# Substitutions in a nanobody directed at a restriction-modification specificity domain

The target is a type I restriction modification DNA specificity domain-containing protein from a Sphingobacteriaceae bacterium: MLKNKIKTHKIGNKYNQPHFFILNRGRNSGKPSPDWYSNSFVFLADSDDECWHYYYLCQALWQGKYFHQLLIGSVIEFIRIDEFAMALHHANITISQNRADYEEMVGYFKQLDEHQAKLNKQIKLIHQVRQSMVYKMLHK

The starting binder is a nanobody: QVQLVESGGGLVQPGGRLRLSCAASGFTFSKSGMQWYRQSPGTERELVAAIRAADGSTDYGDSVKGRFTISRDNAKTTVYLEMNSLKPEDTATYYCSATAYFRMYWGRGTQVTVSS

A model of the two together, with the target as the first chain:
């Protein structure tokens, strides 16, 4: 069971195990990261391979909006640690039974990540162009 | 191989300023969270400041909020700690820390002494 591997992260905690963090407040709850969040769980792995496995699984679930069904709260949404741990555990059982389909999906997600990065760069350039045009207009 | 090298420590009077630097190598700096910890003899290391790789957000220990500022320069692969309004209680060995490859790494530390 993953319950013993997922704990609430407190700022300043030090970990000797392989680990990653999971945002637990806001609309993006469930998003994993190798560095900490101020509002996060920590996943403590027994090995590097286990850490990478669950990190990528959590990332895939978050990119697919899977954790949205677990969001609670009306002003600031959050996920309860026990609900998160159970959802991740259940997903891991399911992907273990469907490994080839899961690996294919992850491959497509990598391609989508690359495309999304290019689109984000274009959005940033549009913002920069607008900013430059306004500056030039106002300093004629 | 992860390497973290702190510099900028020294002796300073109360109310003084210091800037610590931590040169990092052996990992993808721009994707790693960076932290400063400190330790006085007989105590455990305590968090001073942290800066996230993803969005550059920061957090601070309660005793240094408003006085210390962490920043990072991804081009120089360096993290900084700007220390203002220093107090004798800030005397400690300051350690740079990085989270890389899902593990924490530590530098050797630099001594800061705040004394008349």
């Amino acid at each position: 069971m993953l319950k013993n591997k997922i704990k609430t992260h407190k700022i300043g905690n030090k970990y000797n195990q392989p680990h990653f963090f999971i945002l637990n407040r806001g609309r993006n709850s469930g998003k994993p990261s190798p560095d900490w969040y101020s509002n996060s769980f920590v996943f403590l792995a027994d090995s590097d391979d286990e850490c990478w496995h669950y990190y990528y699984l959590c990332q895939a679930l978050w990119q697919g909006k899977y954790f949205h069904q677990l969001l609670i709260g009306s002003v600031i949404e959050f996920i309860r640690i026990d609900e998160f741990a159970m959802a991740l555990h259940h997903a891991n059982i399911t992907i273990s039974q469907n490994r080839a389909d899961y690996e294919e999906m992850v491959g497509y997600f990598k391609q989508l990540d690359e495309h999304q990065a290019k689109l984000n760069k274009q959005i940033k350039l549009i913002h920069q162009v607008r900013q430059s045009m306004v500056y030039k207009m106002l300093h004629k | 191989q992860v390497q973290l090298v702190e510099s900028g420590g020294g002796l300073v009077q109360p109310g003084g300023r210091l800037r610590l630097s931590c040169a990092a190598s052996g990992f993808t700096f721009s994707k790693s969270g960076m932290q400063w910890y400190r330790q006085s003899p007989g105590t455990e290391r305590e968090l001073v400041a942290a800066i996230r790789a993803a969005d550059g957000s920061t957090d601070y220990g309660d005793s240094v909020k408003g006085r210390f500022t962490i920043s990072r320069d991804n081009a120089k692969t360096t993290v900084y700690l700007e220390m203002n309004s220093l107090k004798p209680e800030d005397t400690a060995t300051y350690y740079c820390s990085a989270t890389a490859y899902f593990r924490m790494y530590w530098g050797r530390g630099t001594q800061v002494t705040v004394s008349s």

The site comprises target loops at Ile11–Pro18 and Pro34–Tyr37, a strand at His19–Phe21, and a helix bearing Asp48, Cys51, Trp52 and Tyr55. Numbering is sequential along each chain, not by an antibody scheme. All structures and binding outcomes here are computed, and none comes from an experiment. Each mutant is built on and compared with the baseline, the best design so far.

## Around the target's Asp35 and Trp36

In G33K/Q35A/D59F, the replaced binder residues are Gly33, which grazes target Asp35, Gln35, which grazes target Trp36, and Asp59, which lies against target Ile11 and Trp36. Introduced together, the substitutions lower predicted affinity. Lys33 reaches Trp36, Ala35 makes no stable contact, and Phe59 keeps the partners of Asp59. Framework Tyr37 loses its hydrogen bond to the target's Gly12 backbone, and binder Arg52 leaves target Tyr37, so the added bulk may unsettle neighboring contacts.

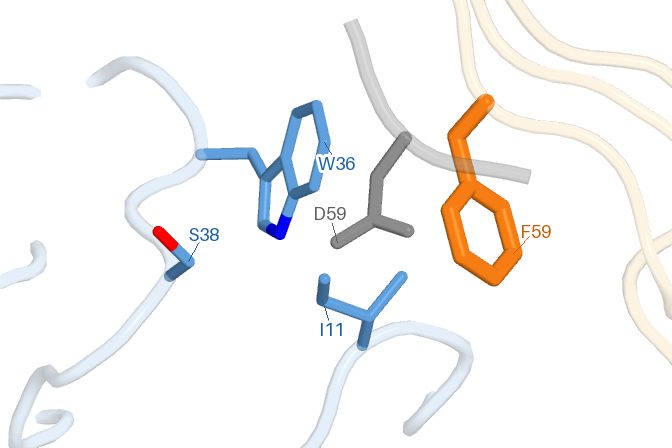
D59F near target Ile11, Trp36 and Ser38, with the old side chain gray, the new one orange and target residues blue. These views use one predicted model apiece and draw its polar contacts as dashes; the text counts only contacts that most of the models share.

G33S/T99A changes binder Gly33 and Thr99, the latter only brushing target His19 and Pro34. Carrying it, the binder is predicted to attach less firmly. Ser33 hydrogen-bonds to target Asp35 and meets Trp36, while Ala99 remains marginal. Binder Ala53 loses its backbone bond to Asp35, and Arg52 again leaves target Tyr37, suggesting that new bonds merely displace existing contacts.

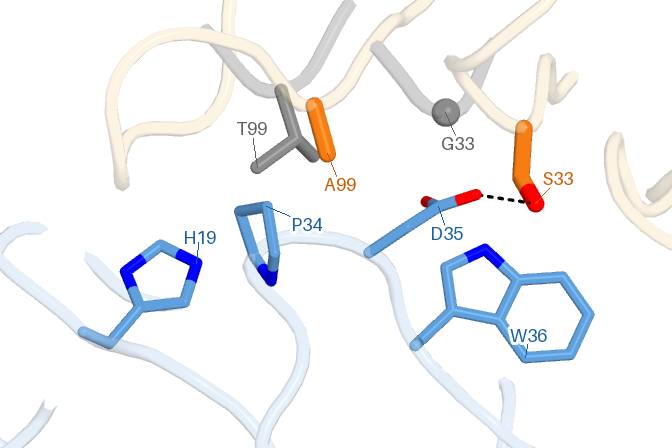
G33S/T99A near target His19, Pro34, Asp35 and Trp36.

I51P replaces a CDR2 residue in faint contact with target Trp36. It yields a binder predicted to grip far less firmly than the baseline, with no reliable docked arrangement. Proline lacks a backbone NH and may distort the strand that positions binder Ala50 and Arg52.

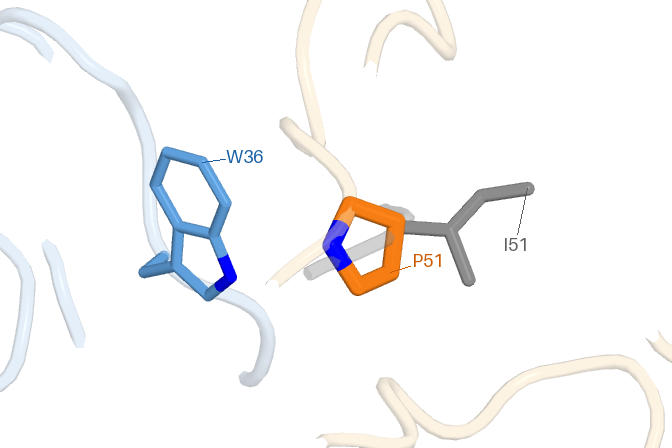
I51P near target Trp36.

## CDR2 and the tip of CDR3

D59F/F102M/R103D alters binder Asp59 and two CDR3 residues. Phe102 pairs its backbone with target His19 and nestles among His19, Phe20, Pro34, Cys51, Trp52 and Tyr55, while Arg103 rests on target Pro18 and forms a salt bridge with Asp48. For this mutant, predicted binding gets much worse, and the complex is uncertain. Repulsion between binder Asp103 and target Asp48 is plausible, though the substitutions cannot be separated.

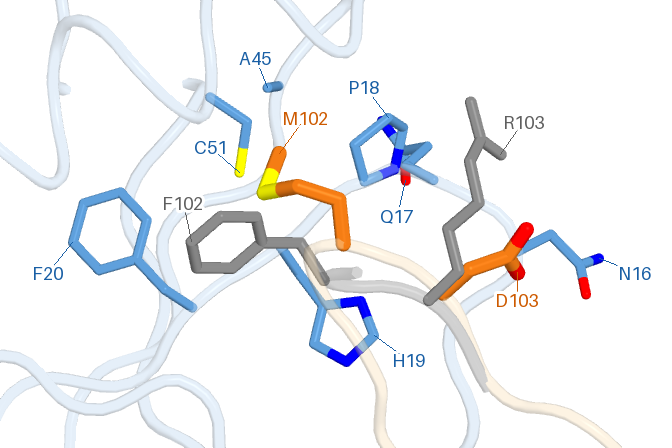
F102M and R103D, laid onto the baseline pose, near target Pro18, His19, Phe20 and Cys51.

K31Y/R52L/R103I replaces binder Lys31, which has no stable contact, and both interface arginines of the CDRs. Arg52 lies along target Asp35, Trp36 and Tyr37 and hydrogen-bonds to the Trp36 backbone, while Arg103 pairs with Asp48. Modeling suggests a large loss of affinity, with no dependable pose. Removing the polar bonds of both arginines is a likely cause.

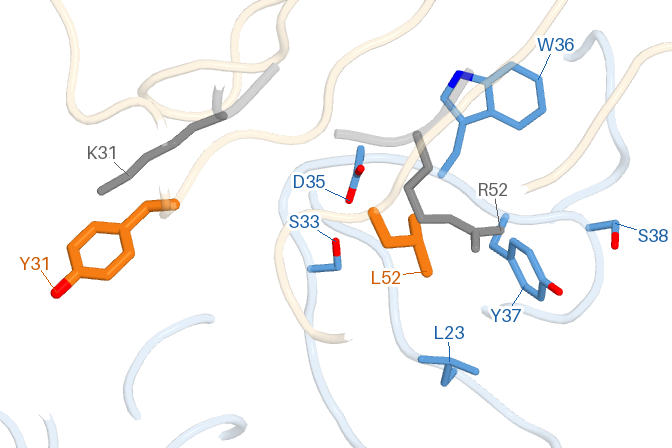
R52L and K31Y near target Asp35, Trp36 and Tyr37.

R52L alone tests the arginine that spans target Asp35 to Tyr37. Introduced into the binder, it compromises predicted affinity. Leu52 still touches Asp35 and Trp36 but neither reaches target Tyr37 nor bonds to the Trp36 backbone, and framework Tyr37 loses its bond to target Gly12. The position appears to suit a long side chain with a polar tip.

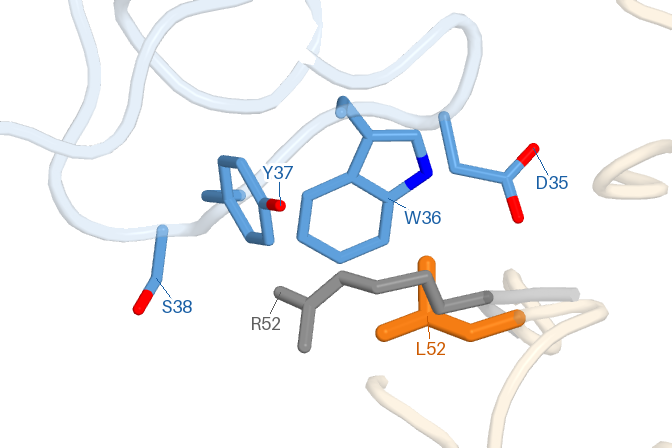
R52L near target Asp35, Trp36, Tyr37 and Ser38.

F102L replaces the binder's ring in the pocket between target His19 and the helix. With it, the binder is expected to attach more firmly, and this mutant becomes the baseline. Leu102 keeps the backbone pairing with His19 and the packing on Pro34, Cys51, Trp52 and Tyr55. It no longer packs on His19 or Phe20, while binder Met104 now meets His19. A smaller hydrophobic group may seat more easily, although the contacts alone do not explain the gain.

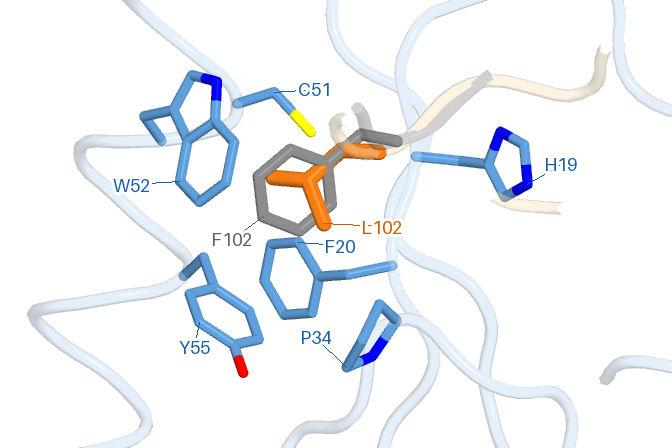
F102L among target His19, Phe20, Pro34, Cys51, Trp52 and Tyr55.

A50Y/Y101T/R103S changes binder Ala50, which sits against target Trp36, Tyr101, which skims target Trp52, and Arg103, the partner of Asp48. It yields a far weaker predicted grip and no trustworthy pose. Serine cannot form the salt bridge, and Tyr50 may crowd Trp36, but neither effect is isolated.

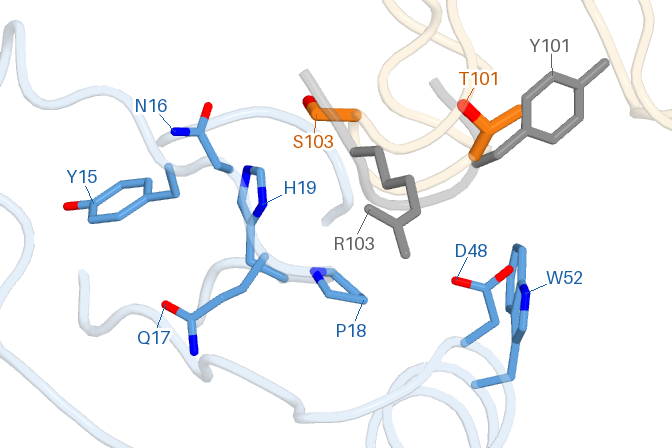
R103S and Y101T near target Pro18, His19, Asp48 and Trp52.

## The flanks of CDR3

M104Q replaces a binder methionine lying against target Lys14 and His19. Here predicted binding stays about where it was, and the baseline is unchanged. Gln104 trades that packing for a hydrogen bond to the target's Tyr15 backbone, apparently an even exchange.

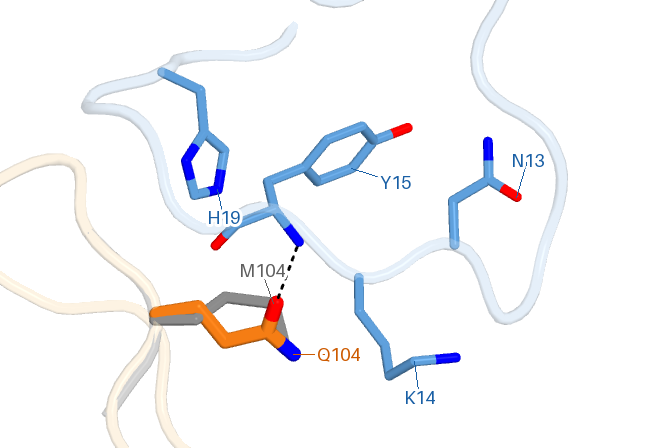
M104Q near target Asn13, Lys14, Tyr15 and His19.

A53G/M104Q combines that substitution with one at binder Ala53, whose backbone bonds to target Asp35. Modeling suggests that affinity is roughly retained, so the baseline stands. Gln104 again bonds to Tyr15, and Gly53 preserves the Asp35 bond, which needs no side chain.

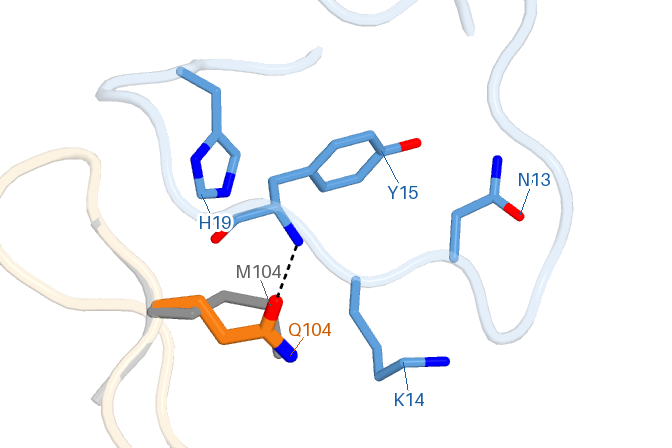
M104Q in the A53G/M104Q mutant, near target Asn13, Lys14, Tyr15 and His19.

T99L/M104Q changes binder Met104 together with Thr99, which scarcely reaches target His19 and Pro34. The pair improves predicted affinity, and both substitutions are carried forward. Leu99 packs on target Asp35 and Trp36, Gln104 bonds to Tyr15, and framework Tyr37 gains a bond to the target's Asn13 backbone. Because M104Q alone is neutral, the gain probably comes from leucine filling space that threonine leaves open.

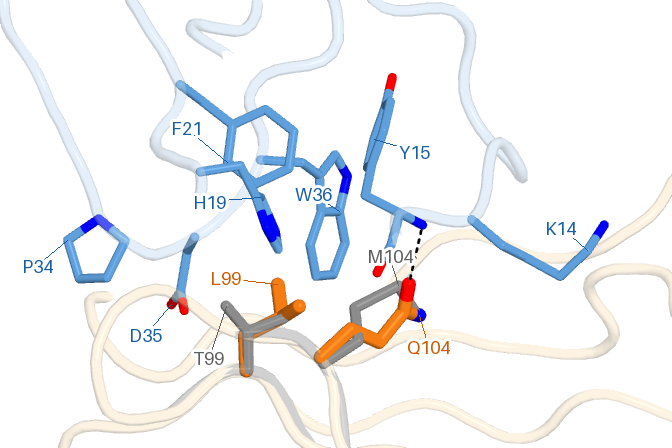
T99L/M104Q near target Lys14, Tyr15, His19, Asp35 and Trp36.

R103I singles out binder Arg103, which in this baseline bonds to the target's Asn16 backbone as well as contacting Pro18 and Asp48. Carrying it, the binder is predicted to attach far less firmly, and no convincing complex emerges. Isoleucine offers neither charge nor hydrogen bonding, pointing to the arginine as an anchor.

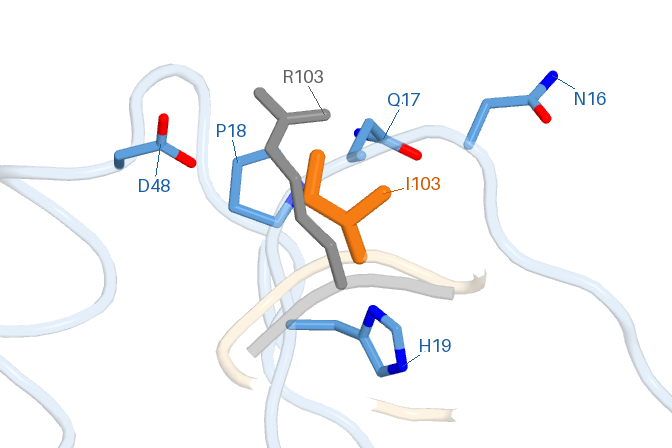
R103I, laid onto the baseline pose, near target Asn16, Pro18 and Asp48.

## The outer edge of CDR2

G56Y/S57V/D59E replaces binder Gly56 and Ser57, neither in stable contact, and Asp59, which now touches target Ile11 and hydrogen-bonds to Trp36. It yields a firmer predicted grip and becomes the baseline. Tyr56 stays clear of the target, Val57 brushes Trp36, and Glu59 packs on Trp36. Binder Arg52 gains packing on target Asp35, and Leu99 on Phe21, while the bonds from Arg52 to Trp36 and from Arg103 to Asn16 disappear. Better packing may outweigh the lost bonds, but no single substitution can be credited.

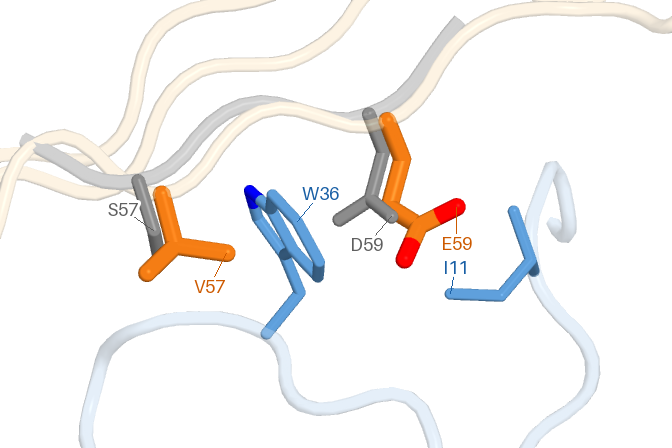
D59E and S57V near target Ile11 and Trp36.

## CDR3 against the strand and helix

L99I/R103H alters binder Leu99, which contacts target Phe21, Asp35 and Trp36, and Arg103, which contacts Pro18 and Asp48. With this pair, predicted binding gets much worse. Ile99 retains only Phe21, His103 keeps Pro18 but replaces the salt bridge with a hydrogen bond, and framework Tyr37 loses its bonds to target Gly12 and Asn13. Both isoleucine's different branching and histidine's largely neutral ring may contribute.

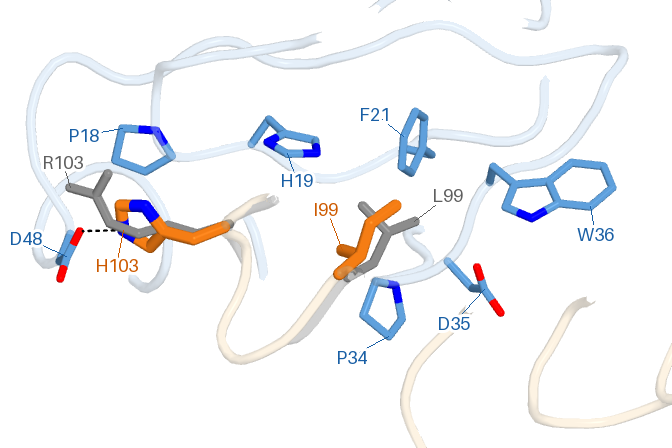
L99I/R103H near target Pro18, Phe21, Asp35, Trp36 and Asp48.

L102T replaces the binder leucine held among target Pro34, Cys51, Trp52 and Tyr55. Modeling suggests that the binder loses much of its affinity. Thr102 keeps the backbone pairing with His19 and still touches Cys51 and Trp52, but misses Pro34 and Tyr55. It is probably too short and polar for a pocket that accepts phenylalanine and leucine.

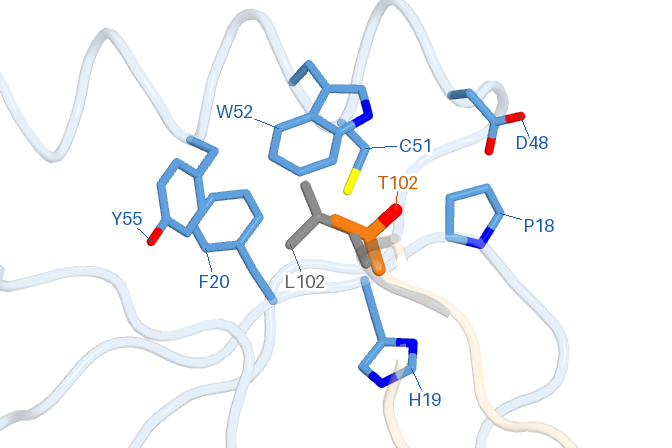
L102T among target His19, Cys51, Trp52 and Tyr55.

R103H/Q104W changes the binder residues that engage target Asp48 and the Tyr15 backbone. Introduced together, they severely compromise predicted affinity and leave the pose unresolved. Loss of the salt bridge would fit the other Arg103 mutants, though the bulk of Trp104 may add to the cost.

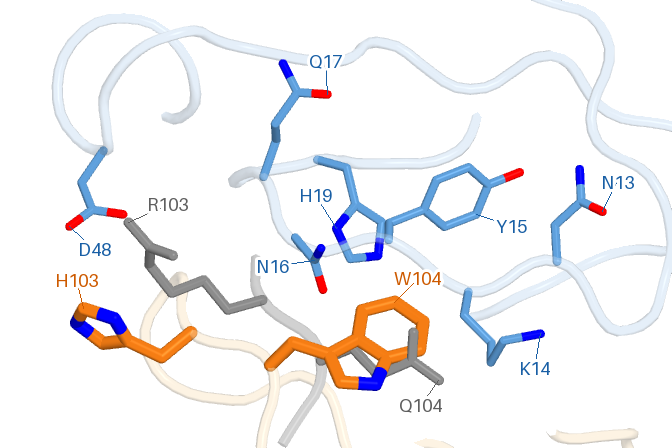
R103H/Q104W, laid onto the baseline pose, near target Lys14, Tyr15, His19 and Asp48.

## What the target favors

The best design carries G56Y/S57V/D59E/T99L/F102L/M104Q, has a confidently modeled interface, and is predicted to bind far better than the starting nanobody: QVQLVESGGGLVQPGGRLRLSCAASGFTFSKSGMQWYRQSPGTERELVAAIRAADYVTEYGDSVKGRFTISRDNAKTTVYLEMNSLKPEDTATYYCSALAYLRQYWGRGTQVTVSS

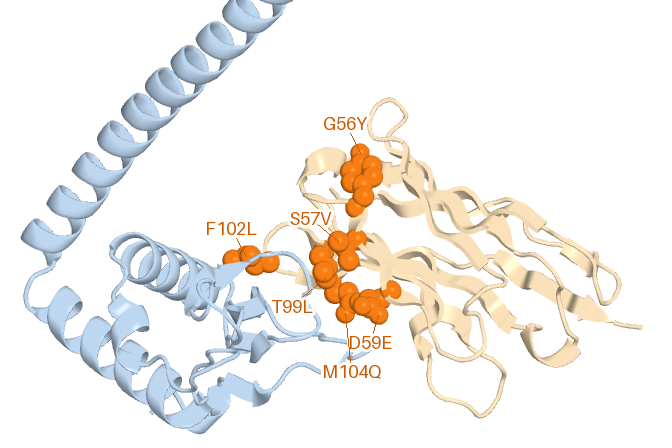
The final complex, with the target pale blue, the binder pale orange and side chains that differ from the start as orange spheres.

The predictions favor a CDR3 with two hydrophobic contacts and a charged anchor. Binder position 102 needs enough nonpolar bulk to span target Pro34, Cys51, Trp52 and Tyr55, with leucine preferred to phenylalanine. Leucine also suits position 99, against target Phe21, Asp35 and Trp36. Position 103 calls for arginine opposite target Asp48, since every mutant lacking it fares far worse.

In CDR2, the predictions favor Arg52 along target Asp35 to Tyr37, with Ala50 and Glu59 against Trp36, although the latter two are not tested alone. Binder position 53 tolerates alanine or glycine, and position 104 methionine or glutamine. Framework Tyr37, Arg45, Leu47 and Trp106 hold the target's Gly12–Lys14 loop, and several weaker mutants lose the bond from binder Tyr37 to Gly12.

The predictions argue against proline at binder position 51, a short polar residue at 102 and replacement of either Arg52 or Arg103. Both mutants that enlarge Gly33 also fare worse, though each carries other substitutions.